Q: The target is a bacterial cupin domain-containing protein: MEQLVEVINLWADEEGVSHFRDIKIPLNAHPMGGALSEPLKTSGLWFRQTEENQDLGWHPAPRRQLVVTLSGGVAELTASDGEARLIHPGDIVLVEDTFGQGHKSKAFDGLPRNSIFIALED

The starting minibinder is: FDRERAVRFLSGLLQAIESPEEAEAYIRLIERHAGPELREMARRLLEIFRKYAEKGLPPESAEMRADIEEVVRKAKNPEAIEAFMNLFV

This is the structural model for those sequences.
Amino acid sequence: MEQLVEVINLWADEEGVSHFRDIKIPLNAHPMGGALSEPLKTSGLWFRQTEENQDLGWHPAPRRQLVVTLSGGVAELTASDGEARLIHPGDIVLVEDTFGQGHKSKAFDGLPRNSIFIALED
Amino acid sequence: FDRERAVRFLSGLLQAIESPEEAEAYIRLIERHAGPELREMARRLLEIFRKYAEKGLPPESAEMRADIEEVVRKAKNPEAIEAFMNLFV
Repeated sequence: MEQLVEVINLWADEEGVSHFRDIKIPLNAHPMGGALSEPLKTSGLWFRQTEENQDLGWHPAPRRQLVVTLSGGVAELTASDGEARLIHPGDIVLVEDTFGQGHKSKAFDGLPRNSIFIALED
Repeated sequence: FDRERAVRFLSGLLQAIESPEEAEAYIRLIERHAGPELREMARRLLEIFRKYAEKGLPPESAEMRADIEEVVRKAKNPEAIEAFMNLFV
């Protein structure tokens, strides 16, 4: 049985235009039950709470990072290619558009969110 | 502290801003999370944005990058720059 975790990937092409794609993190089955991925190297982790009615204009990602929404409202991320995605509690976004136009983010429903930002090592 | 990443992010942020209203919104965001060092950095970045908007220079001008490099170089507490960057996804 193939076990995996779905991740939304926001990335920049060679021309600096950001795009969404869906990636799957494979999990290795464990003899005692359950499954886990290969380890990812990280350099830091933050608990983040966003305020209600957050609305950020265009910006690149400060670094490659995972953004895990834990609770609260729905975020809308808009890539510079024009695609927008709704990010619900439980979704994981790998943010990699560290150059170019970047993306916009806002509280789609105006509600605050709790999240974890995890900096990835290159 | 990765100085080059900080310069690239700040440069990219100022280049991505499409209006003075957007620049002011970023300043207000910084001020809500402010220590004195974040407020000073925000003020300097706004000055840089306004300077290059008034000149009509292209977003990737060498002059703008040099000004941003100086903001980062003069920072007495690089943790303040890191904290500002951590406001963004």

A: Every structure and every verdict on binding here comes from computation, not measurement.

Q: What happens with G12→Q in binder helix 1 and Y26→F in helix 2? G12 grazes target P60, while Y26 rests on target G57 and hydrogen-bonds to the backbone of G57 and W58.

A: This variant is a poorer predicted binder, so the starting design stays. It has no reliable pose from which to read contacts. Phenylalanine lacks tyrosine's hydrogen-bonding hydroxyl, a plausible cause, though the added bulk at position 12 may also matter.

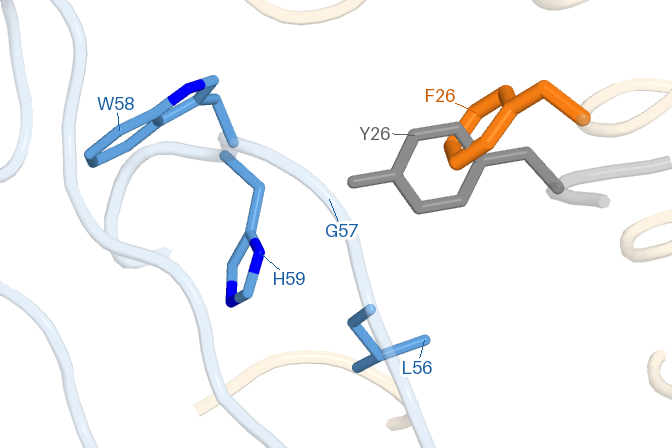
Y26→F beside target G57, W58 and H59, with the old side chain gray, the new one orange and target residues blue. In every panel, a dashed line is a polar contact in that particular model; the text goes by what most predictions agree on, which may be fewer bonds.

Q: What about I27→M and V89→L? I27, in helix 2, has no lasting target contact. V89 ends the binder, touching target V67, H103 and F117 and bonding through its backbone to Q65.

A: It is a better predicted binder, and both mutations are kept. L89 loses the Q65 bond but keeps the packing and adds target L77. The longer side chain probably fills this largely hydrophobic pocket better, although M27 could contribute indirectly.

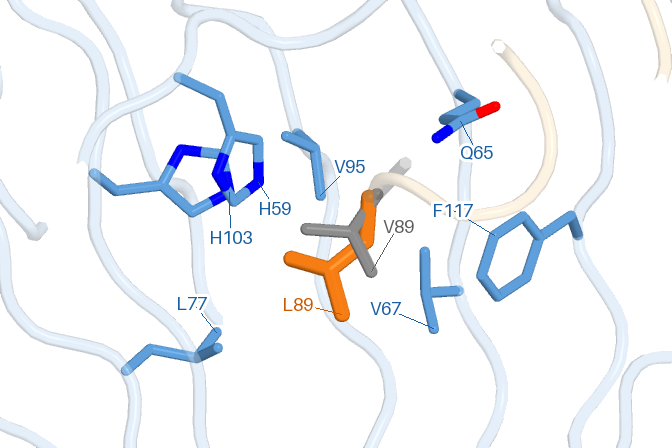
V89→L among target V67, L77, H103 and F117.

Q: How do R5→E and F9→W fare in helix 1? R5 lies against the similarly charged target R63, and F9 covers target P60, A61 and P62.

A: They give a predicted loss. W9 hydrogen-bonds to the P60 and A61 backbone, but E5 makes no stable contact, and binder A16, E22 and N86 each lose an interaction. Reversing the charge yields no salt bridge and may unsettle the fit.

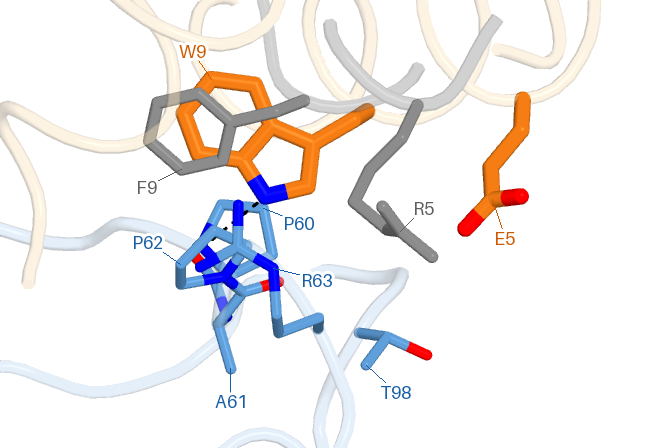
F9→W and R5→E near target P60, A61, P62 and R63.

Q: Suppose F9→W, over the same target prolines, comes with I68→V, away from the interface in helix 4?

A: That brings a predicted gain and becomes the best design so far. W9 lies against target P60 and P62 and bonds to the P60 backbone, while V68 stays out of contact. Tryptophan's broad ring and hydrogen-bond donor may suit this loop. That casts suspicion on R5→E in the previous variant, though none of these mutations appears alone.

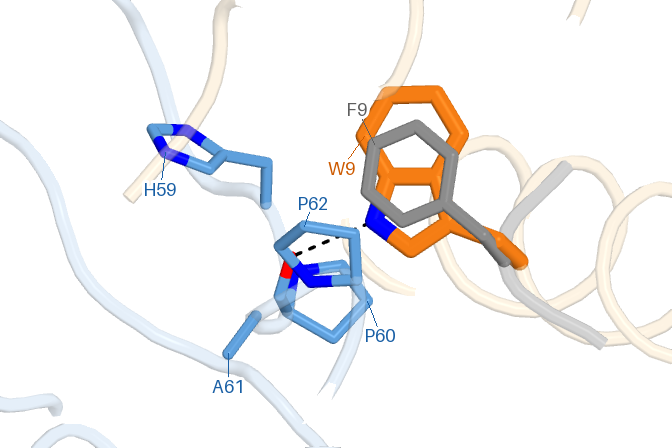
F9→W beside target H59, P60, A61 and P62.

Q: And L29→F with L89→N? L29, in helix 2, only brushes target L56, while L89 occupies the hydrophobic pocket.

A: The predicted loss is large. F29 packs against L56, and N89 bonds to target Q65 and R48 but leaves V67, L77 and H103. The new polar contacts probably cannot repay the lost hydrophobic burial.

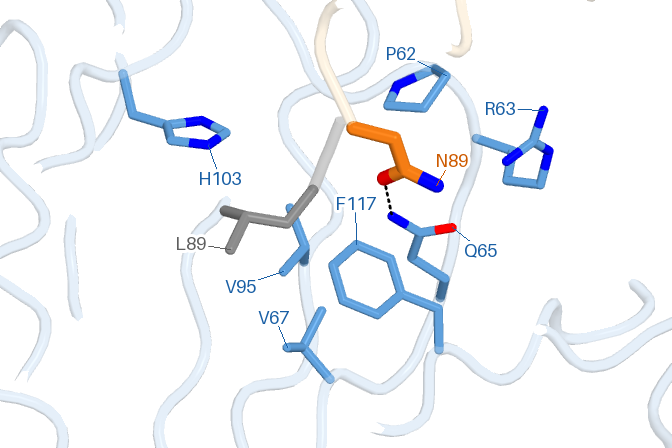
L89→N with target Q65, V67, H103 and F117.

Q: What follows from E22→L and N86→S? E22, in helix 2, touches target G57 and bonds to the W58 backbone. N86, in helix 5, leans on target W46 and bonds to R63.

A: This is a far poorer predicted binder. Both new residues keep the packing but lose the hydrogen bonds. Leucine's side chain cannot form one, and serine may be too short to reach.

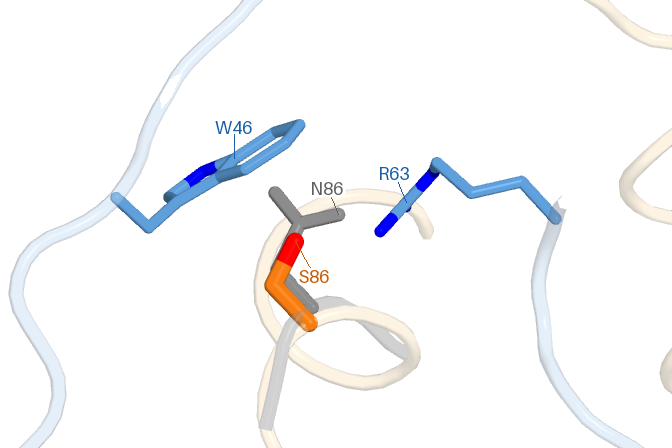
N86→S beside target W46 and R63.

Q: What if that same glutamate is shortened, E22→D, alongside L87→I? L87, in helix 5, meets target R48 through packing and a backbone hydrogen bond.

A: Predicted binding is essentially unchanged, and neither mutation is kept. I87 preserves both R48 interactions, while D22 loses steady contact. E22's contacts thus look dispensable, which hints that N86→S is the costlier half of the previous pair.

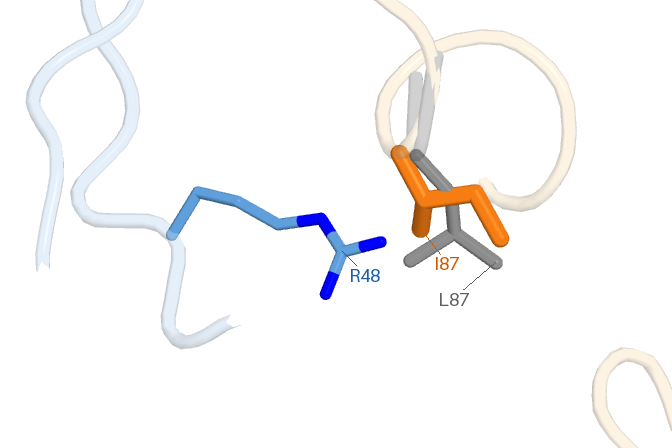
L87→I next to target R48.

Q: How about R5→E, Y26→V and M85→R together? R5 is near target R63, Y26 bonds to target G57, W58 and now H59, and M85, in helix 5, touches target P62.

A: A large predicted loss results. E5 and V26 make no lasting contact, and R85 bonds to the P62 backbone but puts positive charge near R63. Losing the tyrosine's bonds and adding repulsion could both hurt, despite new salt bridges elsewhere.

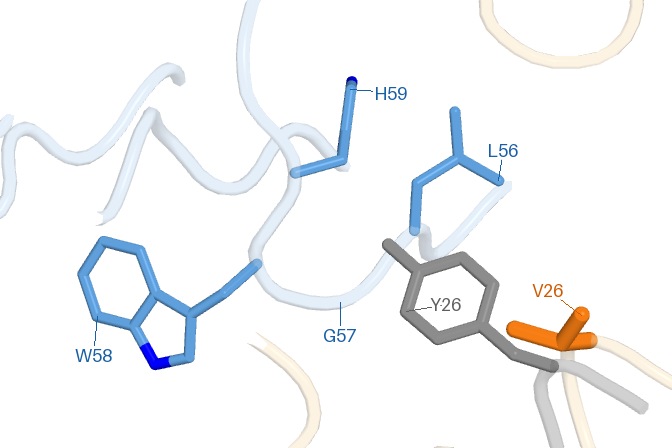
Y26→V facing target L56, G57, W58 and H59.

Q: Take E18→R, N86→V and L89→F. E18, in a binder loop, touches and hydrogen-bonds to target W58. N86 meets target W46 and R63, and L89 sits in the pocket. What is predicted?

A: The variant is a much poorer predicted binder. All three keep their packing partners, but their hydrogen bonds to target W58, R63 and H103 disappear, while V86 gains a backbone bond to R48. The missing bonds may explain it, or phenylalanine may fit the pocket less comfortably.

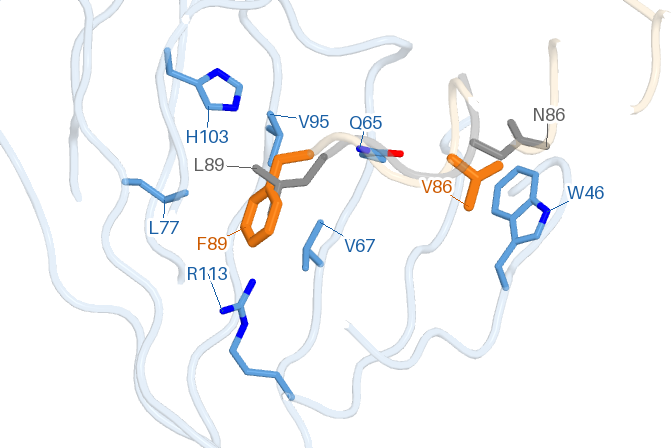
L89→F and N86→V with target W46, V67, L77 and H103.

Q: What do N86→Y and L87→Q do, where the binder meets target W46, R63 and R48?

A: They amount to a predicted loss. Q87 retains the R48 contacts, and Y86 packs against W46 and R63 without the hydrogen bond. A larger ring seems not to substitute for asparagine's polar contact, though Q87 may share the blame.

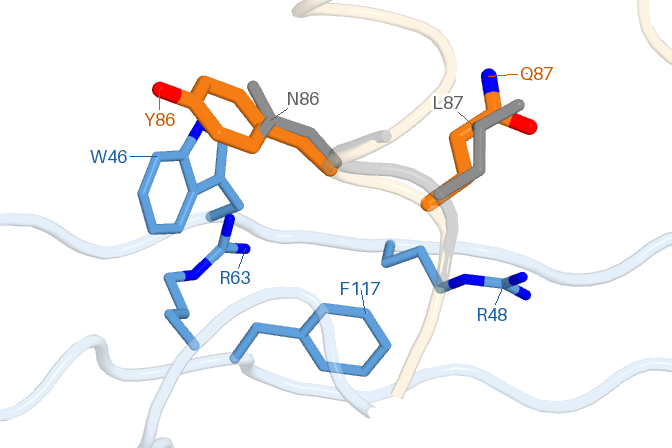
N86→Y and L87→Q near target W46, R48 and R63.

Q: And L13→F with L89→H? L13, in helix 1, rests on target H59, and L89 contacts target V67, L77, H103 and F117.

A: Here the predicted loss is large, and no dependable pose emerges. Polar histidine may suit the pocket poorly, as asparagine appears to, but crowding by F13 is also possible.

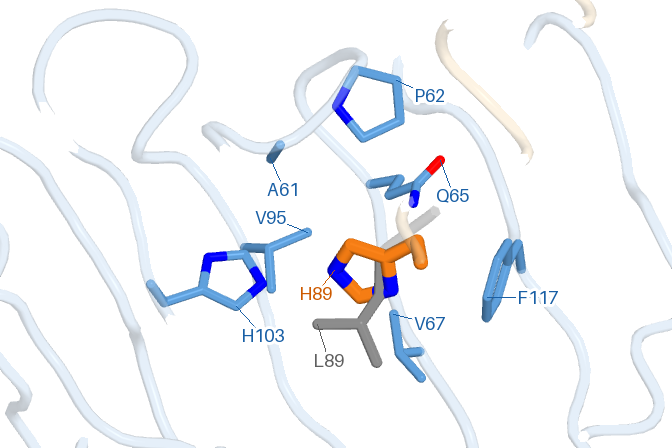
L89→H among target V67, V95, H103 and F117.

Q: What comes of A16→V and F88→Y? A16, in helix 1, touches target W58 and Q101, with a backbone bond to Q101. F88, in the binder's tail, lies against target L56, H59 and P62, with a backbone bond to Q65.

A: They make a far poorer predicted binder. Both backbone bonds vanish, Y88 loses P62, and binder E18 and E22 stop bonding to W58. Either site may be too snug for extra atoms.

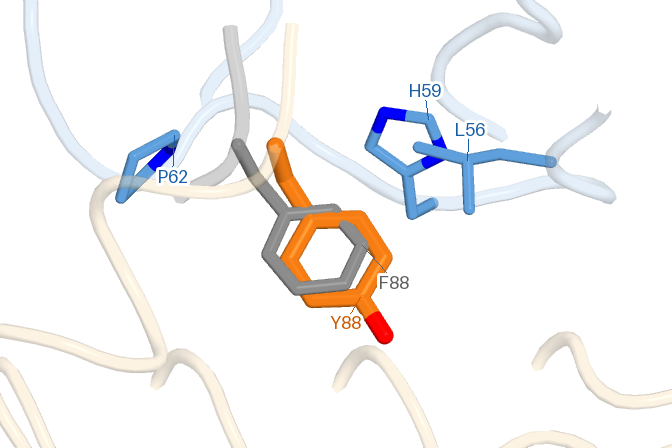
F88→Y beside target L56, H59 and P62.

Q: How does the trio E18→D, Y26→F and L29→E do? E18 holds target W58, Y26 bonds along target G57 to H59, and L29 skims target L56.

A: It suffers a large predicted loss, and the binder shifts position. D18 hardly reaches W58, F26 has no stable contact, and E29 sits near the like-charged target E51. Lost hydrogen bonds and repulsion probably combine.

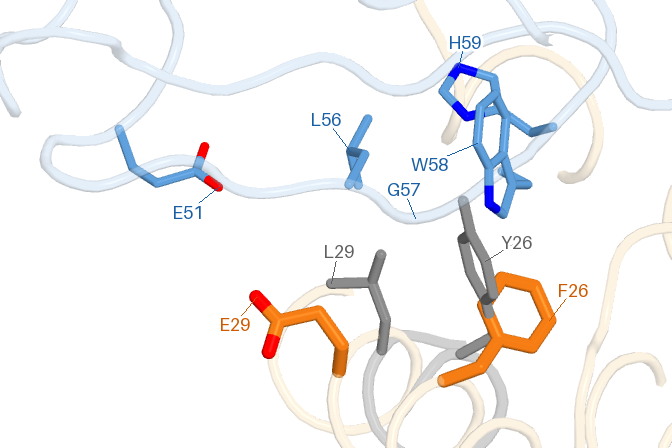
Y26→F and L29→E with target E51, L56, G57 and W58.

Q: What about E18→I, Y26→N and N86→Y? The original residues hydrogen-bond to target W58, the G57 to H59 stretch and R63, respectively.

A: This too is a much poorer predicted binder. Its placement is too uncertain for contacts to explain why, but disturbing several polar anchors at once is a likely reason.

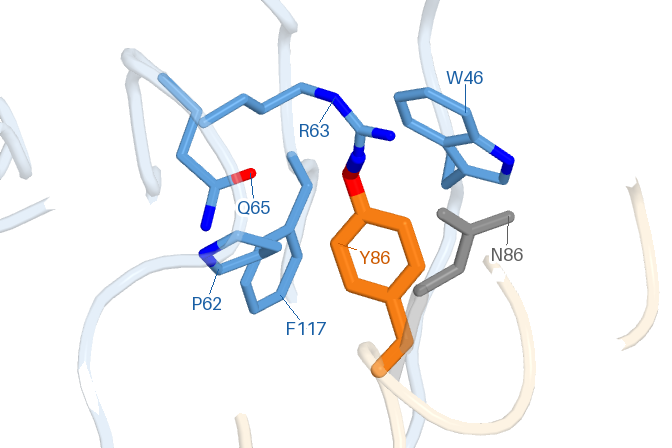
N86→Y near target W46, P62 and R63.

Q: And E22→T with F88→H? E22 meets target G57 and W58, while F88 nestles against target L56, H59 and P62.

A: The pair gives a large predicted loss, with no trustworthy pose. Since E22's contacts seem dispensable, suspicion falls on the smaller, more polar ring at position 88.

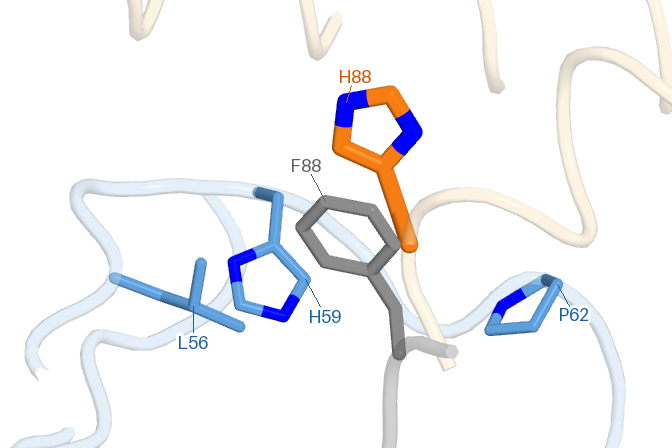
F88→H against target L56, H59 and P62.

Q: What happens with A34→V in helix 2, L38→D in a loop and E69→D in helix 4? None of these binder residues consistently touches the target.

A: The result is a better predicted binder, and all three are kept. The new residues make no steady contact either, so contacts do not explain the gain. An effect on the binder's own fold is possible.

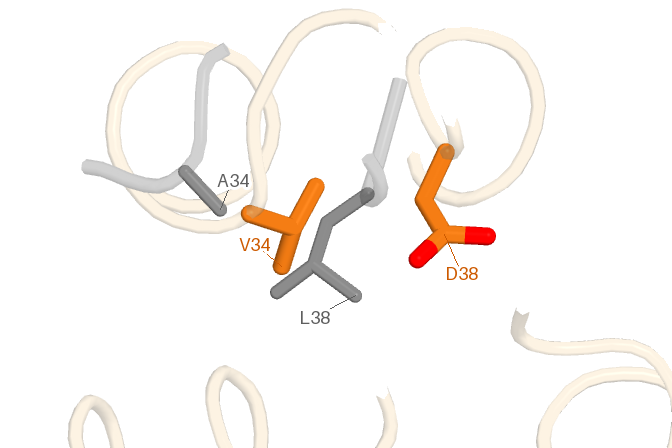
A34→V and L38→D, with no target residue near enough to show.

Q: Which design is best overall?

A: That last variant, a far better predicted binder than the start. It carries F9→W, I27→M, A34→V, L38→D, I68→V, E69→D and V89→L: FDRERAVRWLSGLLQAIESPEEAEAYMRLIERHVGPEDREMARRLLEIFRKYAEKGLPPESAEMRADVDEVVRKAKNPEAIEAFMNLFL

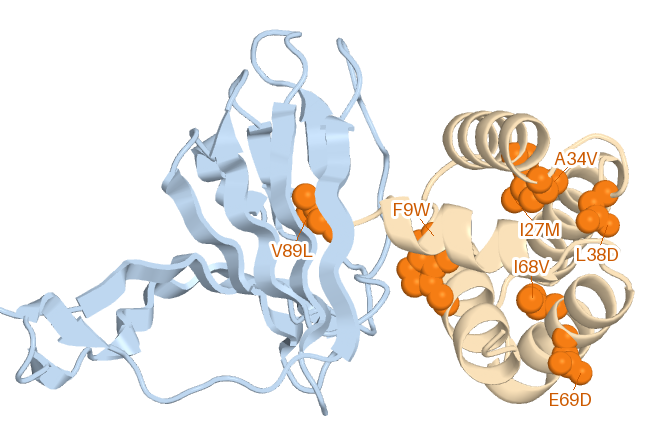
The final complex, with the target pale blue, the binder pale orange and side chains changed from the start as orange spheres.

Q: So what does this target want from a binder?

A: The predictions favor a hydrophobic tail, with leucine at 89 in the pocket of target V67, L77, V95, H103 and F117, and phenylalanine at 88 against target L56, H59 and P62. Just before it, they favor asparagine at 86 for target W46 and R63, while leucine or isoleucine at 87 serves target R48.

Along the target's G57 to P62 loop, they favor side chains that both pack and hydrogen-bond: tryptophan at 9, glutamate at 18 and tyrosine at 26, supported by binder L13 and a small A16. Position 22 appears to tolerate aspartate.

They disfavor variants with polar residues at 88 or 89, phenylalanine at 89, replacements for Y26 or N86, glutamate at 5, or new like charges beside target E51 or R63. Because the mutations always come in groups, each of these single-position preferences remains an inference.